The target is a SnoaL-like domain-containing protein from Flavobacterium.

Target sequence: MDDEDLRTKRVVETFLEQLGNKDPEKIASCFAENIDWYIFESPKFPWTGRRTKRSDVAVVFKTLFSYFVENKDKFLLDSFIIDGNEAAIFAQLGRRFKNSDKDFLMYIAIHFKVENGKISKFYLYEQTPILEKAYE

Starting nanobody, numbered sequentially rather than by an antibody scheme: QVQLQESGGGLVQAGGSLRLSCAASGSISRRYLMGWYRQAPGKQRELVAHSQSYNFTEYADSVKGRFTISRDNAKNTVYLQMNSLKPEDTAVYYCNAARFDRYLNEYDYWGQGTQVTVSS

Here is the predicted structure of the unmutated complex.
Amino acid sequence: MDDEDLRTKRVVETFLEQLGNKDPEKIASCFAENIDWYIFESPKFPWTGRRTKRSDVAVVFKTLFSYFVENKDKFLLDSFIIDGNEAAIFAQLGRRFKNSDKDFLMYIAIHFKVENGKISKFYLYEQTPILEKAYE
Amino acid sequence: QVQLQESGGGLVQAGGSLRLSCAASGSISRRYLMGWYRQAPGKQRELVAHSQSYNFTEYADSVKGRFTISRDNAKNTVYLQMNSLKPEDTAVYYCNAARFDRYLNEYDYWGQGTQVTVSS
């Protein structure tokens, strides 16, 4: 793993740590001012879809976290692939909805690009039908 | 091989606090899921808390807001801070370490347990 790979890894790992801490402002600080952002879209979930600015990121996660209980998070990392300024993770993510009190566990993949020590691309691929079914 | 040693159990009055520690011998990496389970007499062992990769945590509903798991990878130690203890928290508490991606038997280690008794 060369120096660029290590820099990319550190940026992504910092983001993952802030995600686990569920701090929307610290999560947002990991991102560049302008972003290429997509979360697989669902009309049921207002945090999904495209965004273009770092200033959107805290709102996205504040909204997302408001749907889930605080004490039922699961994150089961399978693979962490790094190539220069790009990375991909493959994992399972689980939470419990406040409204339905149902758990889910779904496969996810995230594609990152890192530029100037910040995440400039964030594409979250997730199993939207599993999420929608657990919601109600 | 990993060996887990719990400490910090004991007798405490309801409303009190205890801090459990679990020290690991051998090589424990950040990839290990570490946690606490408990077993009261005549009951099945139940999850209390897990500390997962990148600060993801899971708690049993019965301890939410009262118990906090933390991990010091430099010391190979996991902690369970238990506040606002209730008689229902009386149990033997077991430390557990498991590999995240397979849960193979060779990667699923348990401590000997430490007794926590909460008197009313």
């Amino acid at each position: 793993m060369d120096d660029e790979d290590l820099r990319t890894k550190r940026v992504v790992e910092t983001f993952l740590e802030q995600l686990g801490n569920k701090d929307p402002e610290k999560i947002a600080s990991c991102f560049a001012e302008n972003i290429d952002w997509y979360i697989f879209e669902s009309p049921k979930f207002p945090w999904t879809g495209r965004r273009t600015k770092r200033s959107d990121v805290a709102v996205v996660f504040k909204t997302l976290f408001s749907y889930f209980v605080e004490n039922k998070d699961k994150f089961l990392l399978d693979s962490f692939i790094i190539d220069g300024n790009e990375a991909a993770i493959f994992a399972q993510l689980g939470r419990r909805f406040k409204n339905s009190d149902k758990d889910f566990l779904m496969y996810i993949a995230i594609h990152f690009k890192v530029e100037n020590g910040k995440i400039s691309k964030f594409y979250l691929y997730e199993q939207t039908p599993i999420l929608e079914k657990a919601y109600e | 091989q990993v060996q887990l040693q719990e400490s910090g159990g004991g007798l405490v009055q309801a409303g009190g606090s205890l801090r459990l520690s679990c020290a690991a011998s051998g090589s424990i990496s950040r990839r290990y899921l570490m946690g606490w389970y408990r077993q009261a007499p005549g009951k099945q062992r139940e999850l209390v808390a897990h500390s997962q990769s990148y600060n993801f945590t899971e708690y049993a509903d019965s301890v939410k807001g009262r118990f906090t798991i933390s991990r010091d990878n430099a010391k190979n130690t996991v902690y369970l801070q238990m506040n606002s203890l209730k008689p229902e928290d009386t149990a033997v508490y077991y430390c557990n370490a498991a590999r995240f991606d397979r849960y193979l038997n060779e990667y699923d280690y348990w401590g000997q347990g430490t007794q926590v008794t909460v008197s009313s």

All structures and binding effects here are computed predictions, not laboratory measurements.

Q: Is F56Y/Y59G an upgrade over the starting design?

A: No, it is predicted to be a steep downgrade. In the starting binder's CDR2 loop, F56 rests against target L19, G20 and F75, while the backbone of Y59 hydrogen-bonds to target N71 and K72. The variant has no reliable bound structure. A hydroxyl may be unwelcome in that greasy patch, or glycine may loosen the backbone, but the two effects cannot be separated.

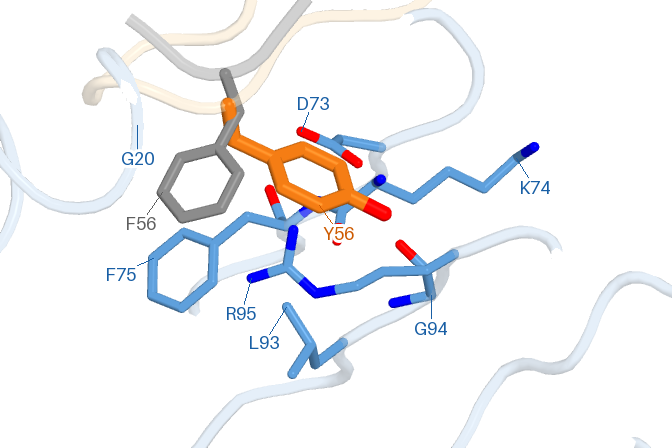
F56Y overlaid on the starting pose, with the old side chain gray, the new one orange and target residues including G20, F75 and L93 blue. The close-ups each come from a single predicted structure, whose polar contacts are dashed; the discussion ignores those that don't recur across predictions.

Q: How would you characterise the impact of Q52L/F56L on the bound state?

A: The modelled bound state is severely destabilised, with no dependable placement for the binder. Its Q52 normally hydrogen-bonds to the backbone of target F75, which a leucine side chain cannot do. At binder position 56, leucine stays hydrophobic but gives up the broad aromatic face. Either loss could matter, and the starting design remains the current lead.

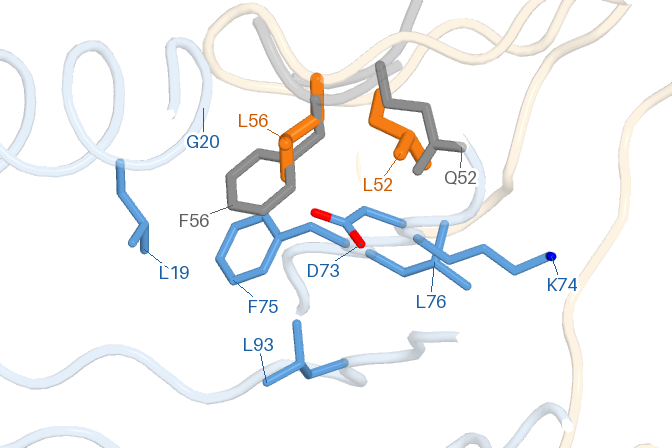
Q52L and F56L near target L19, G20, K74 and F75.

Q: How does F100G/D101K change binding?

A: It boosts predicted binding, and both replacements are carried forward. In CDR3, F100 leans on target L76, whereas G100 makes no lasting contact. Binder D101 has no regular partner, and K101 only grazes that same leucine. These contacts don't explain the gain, though swapping a negative charge for a positive one may suit a strand that carries target D78.

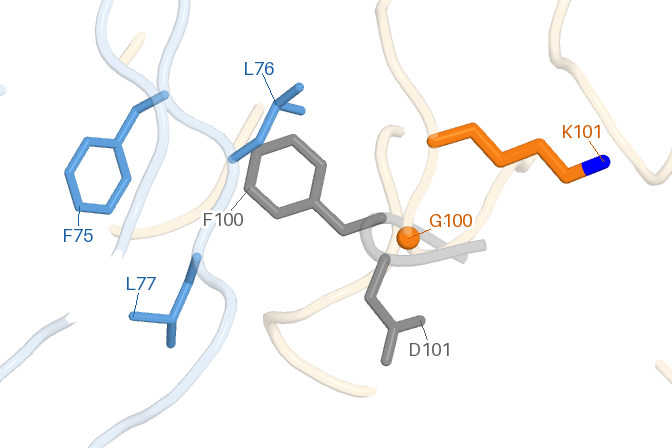
F100G and D101K beside target F75, L76 and L77.

Q: Does R30L/Y54I compromise binding?

A: Yes, predicted binding is badly compromised, and no convincing complex emerges. R30, in the binder's CDR1, merely brushes target E13 and E17. Binder Y54 does much more, hydrogen-bonding to target E13 and lying against E13, L16, E17 and F75. Isoleucine has neither its ring nor its hydroxyl, making Y54I the likelier cause.

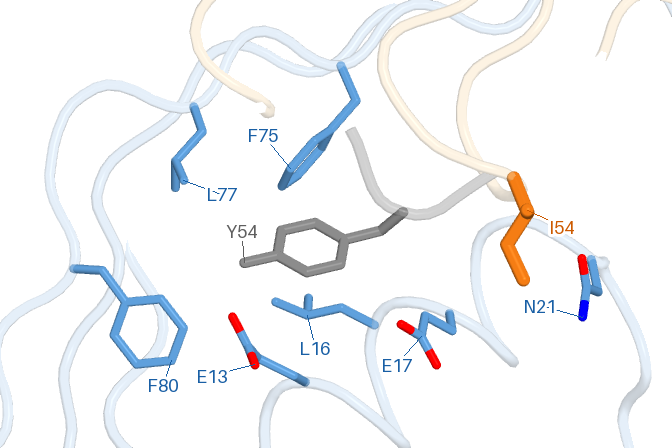
Y54I overlaid on the earlier pose, among target E13, L16, E17 and F75.

Q: What does S53V/Y59R do to the binder's affinity?

A: Nothing meaningful; predicted affinity holds about steady and the current lead stays. Binder V53 touches target F75 just as serine does. Binder R59 preserves the backbone hydrogen bonds to target N71 and K72 and adds a salt bridge to E70, while binder K101 pairs with target D78. The new charge pairs bring no clear benefit, perhaps because water competes for them.

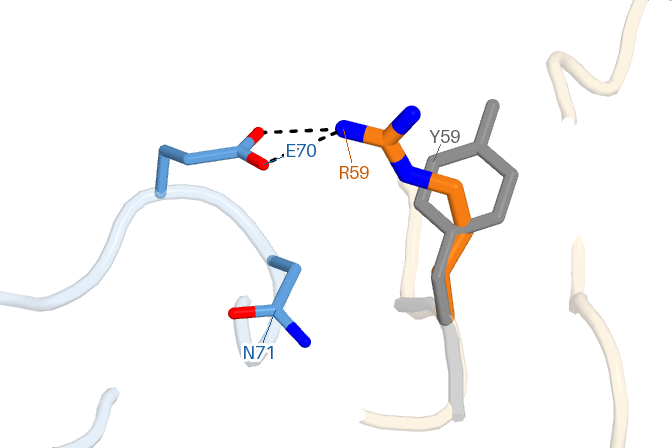
Y59R next to target E70 and N71.

Q: Is Y54I/E58D an upgrade over the current lead?

A: No, the prediction is a major downgrade, without a trustworthy bound structure. Isoleucine again removes the binder ring that spans the target's helix and F75. Binder E58 lies against target K72 and forms a salt bridge with K74, and aspartate offers the same charge on a shorter arm. Y54I is now a repeat suspect, although the lost reach may contribute too.

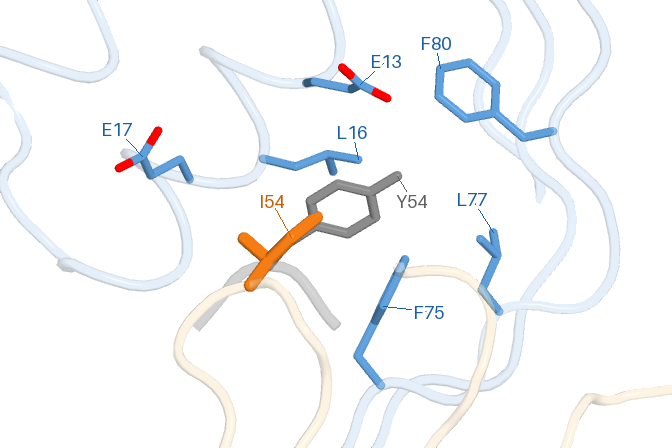
Y54I with target E13, L16, E17, F75, L77 and F80.

Q: How does R30K/F56W affect the bound state?

A: The computed bound state is stabilised, and this variant becomes the current lead. Binder F56 contacts target L19, G20, F75 and L93. Tryptophan keeps L19, G20 and F75, extends to D73, K74 and R95, and hydrogen-bonds to the backbone of target L16. Its larger ring system and NH donor seem well suited to this spot between helix and strand.

Elsewhere, binder S53 gains a hydrogen bond to the backbone of target L77, and binder N55 lets go of target N21. Since K30 makes no persistent contact, W56 is the probable source of the gain, though it is not tested alone.

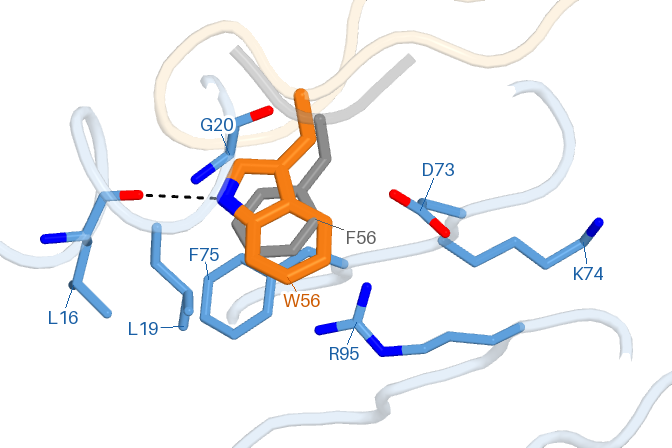
F56W surrounded by target L16, L19, G20, D73, K74, F75 and R95.

Q: Briefly, how does E58D/Y59L change binding?

A: It sharply erodes predicted binding. Binder D58 retains the salt bridge to target K74 but no longer nestles against that lysine. Binder L59 keeps its backbone bonds to target N71 and loses the link to K72. Nearby, binder S53 disengages from target F75 and L77. Together, the replacements may shift how CDR2 sits along the strand.

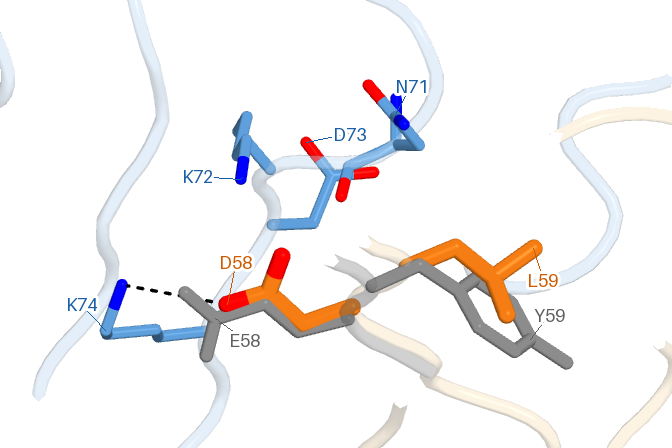
E58D and Y59L alongside target N71, K72, D73 and K74.

Q: Is binding compromised by S53V/L104I/E106L?

A: No, it is predicted to strengthen, and all three replacements join the current lead. Binder E106 has no stable partner, but L106 settles against target L76, a natural hydrophobic pairing. Binder V53 stays on target F75 while giving up serine's hydrogen bond to L77, and binder position 104 has no consistent contact before or after. The backbone of binder Y103 also gains a hydrogen bond to target Q92. E106L offers the simplest explanation, but the credit belongs to the set.

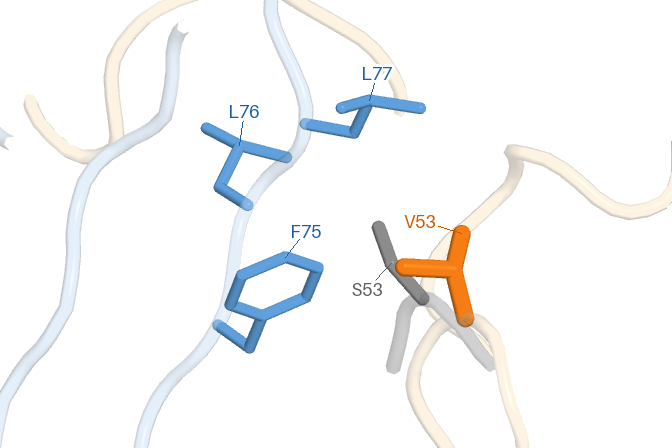
S53V beside target F75, L76 and L77.

Q: What does K101T/R102L/Y103L do to affinity?

A: It lowers the expected affinity. In the current lead, K101 touches target D78, R102 hydrogen-bonds to target Y107, and Y103 lies across target K74, L76 and L105. Afterwards, binder T101 only skims target Q92, and L103 loses its hold. Binder L102 finds target Q92 and L105, but that apparently cannot make up for the polar and aromatic contacts CDR3 surrenders.

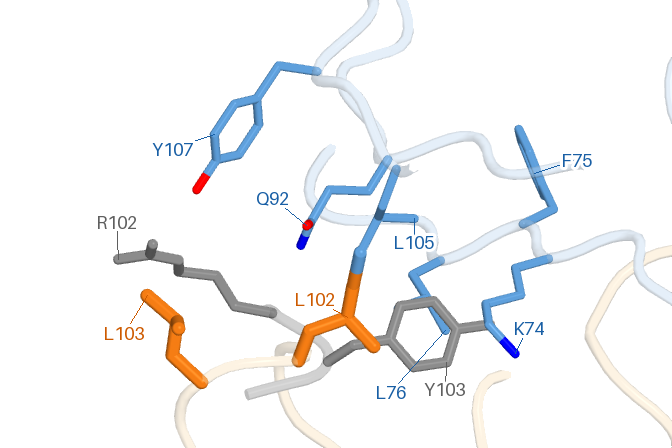
R102L and Y103L near target K74, L76, Q92, L105 and Y107.

Q: Would Q52E/Y54L/W56Y be an upgrade?

A: No, it is a large predicted downgrade, and the binder cannot be placed with any certainty. Its Q52 hydrogen-bonds to the backbone of target D73 and F75, and glutamate lacks the amide's donor group. Leucine removes binder Y54's means of bonding to target E13, while tyrosine lacks the indole NH that W56 can offer target L16. With so much altered, no single replacement can take the blame.

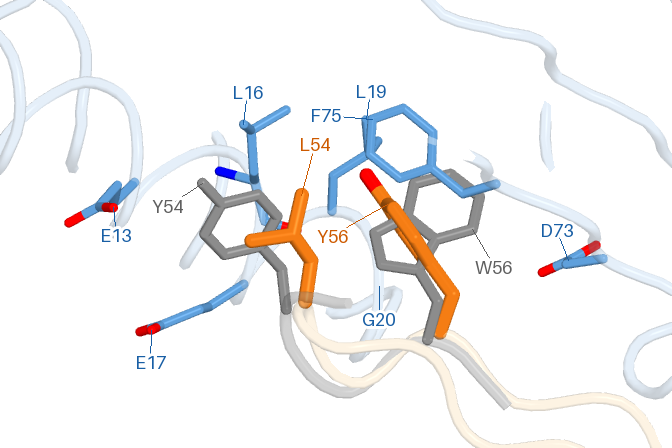
Y54L and W56Y overlaid on the earlier pose, with target E13, L16, L19, G20 and F75.

Q: What is the impact of Y59W/Y103L on the bound state?

A: The modelled complex is strongly destabilised. Binder W59 rests on target E70 and N71 and retains the backbone bonds to N71, but drops the one to K72. Binder L103 reaches only target L76, losing tyrosine's contacts with K74 and L105 and the backbone bond to Q92. Both variants containing Y103L fare worse, suggesting that leucine covers this stretch of sheet poorly.

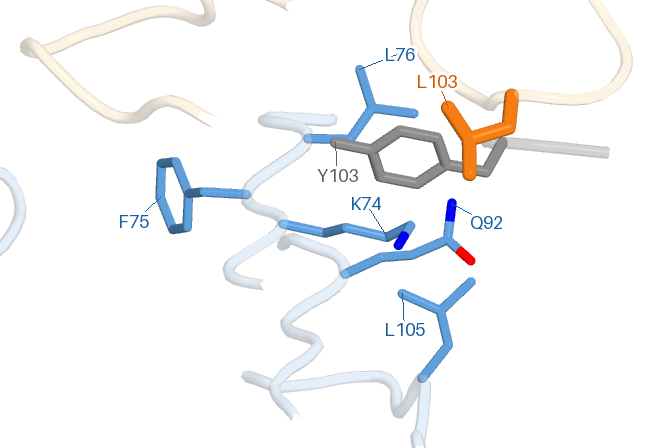
Y103L facing target K74, L76, Q92 and L105.

Q: In short, how does Q52E/L106T change binding?

A: It erodes computed binding heavily. Binder E52 touches target K74 and still bonds to the backbone of F75, but no longer to that of D73. The smaller, more polar T106 loses contact with target L76, and binder K101 and Y103 shed contacts as well. Placing an acid near target D73 and uncovering L76 are both plausible costs.

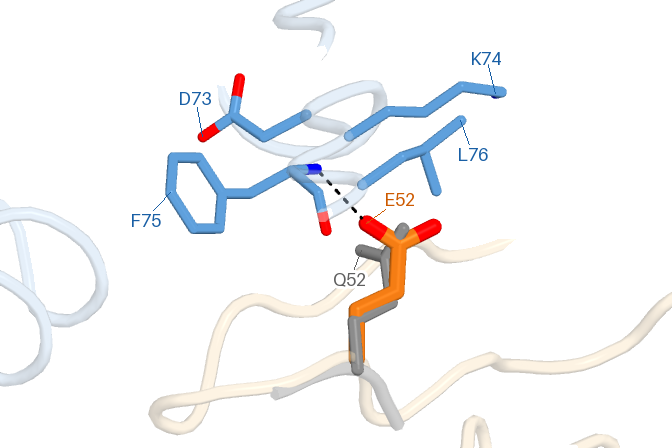
Q52E beside target D73, K74, F75 and L76.

Q: Does K30N/W56T compromise binding?

A: Yes, severely, according to the prediction, which yields no credible bound arrangement. Binder K30 has only a glancing contact with target E13, so there is little to lose there. Binder W56 stretches from the target's helix to L93 and R95, a space threonine is far too small to fill. That makes W56T the likely cause.

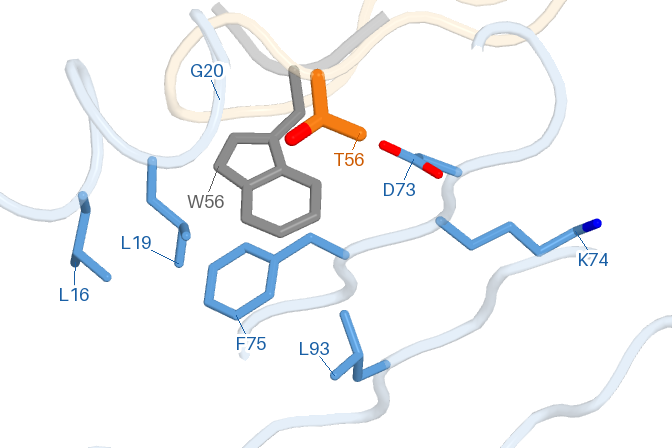
W56T among target L16, L19, G20, F75 and L93.

Q: What does Y54W/E58D do to affinity for the target?

A: It lowers predicted affinity a great deal. Binder W54 keeps tyrosine's contacts, including the hydrogen bond to target E13, and adds L77 and F80. Binder D58, however, loses the salt bridge to target K74 and sits near the like-charged D73. That repulsion points to E58D, but the bulkier W54 may also disturb the loop, since binder V53 and W56 both lose contacts.

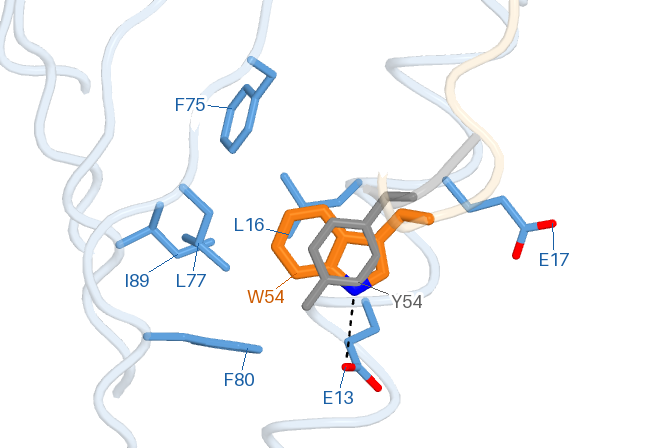
Y54W with target E13, L16, E17, F75, L77 and F80.

The best design overall carries R30K/S53V/F56W/F100G/D101K/L104I/E106L. It is predicted to bind far better than the start, and its interface is modelled with confidence.

Final sequence: QVQLQESGGGLVQAGGSLRLSCAASGSISKRYLMGWYRQAPGKQRELVAHSQVYNWTEYADSVKGRFTISRDNAKNTVYLQMNSLKPEDTAVYYCNAARGKRYINLYDYWGQGTQVTVSS

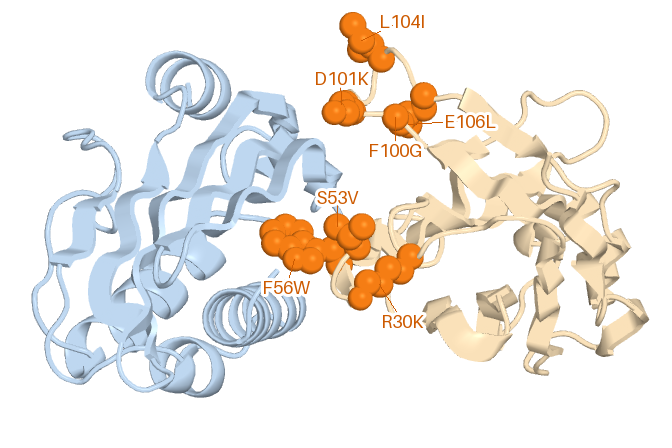
The whole final complex, with the target pale blue, the binder pale orange and side chains that differ from the start as orange spheres.

For this target, the predictions favor a CDR2 that sets large aromatics between the helix and the strand containing F75. That means tyrosine at binder position 54, bonding to target E13, and tryptophan at 56, bonding to the backbone of target L16. Around them, the favored binder has a neutral amide at 52 for the target's backbone and a glutamate at 58 long enough to lie along target K74. Binder position 59 works mainly through its backbone: tyrosine and arginine both maintain the bonds to target N71 and K72. In the framework, binder D61 adds a salt bridge to target R96.

In CDR3, the predictions favor covering target L76 with tyrosine at 103 and leucine at 106, with binder K101 near target D78 and binder R102 bonding to target Y107. They disfavor variants with aliphatic residues at binder position 54, smaller side chains or tyrosine at 56, leucine or glutamate at 52, aspartate at 58, glycine, leucine or tryptophan at 59, leucine at 103, or threonine at 106. Because every variant combines replacements, these preferences are inferences, and the best supported are those that recur: keep the rings at 54, 56 and 103, the glutamine at 52 and the full-length acid at 58.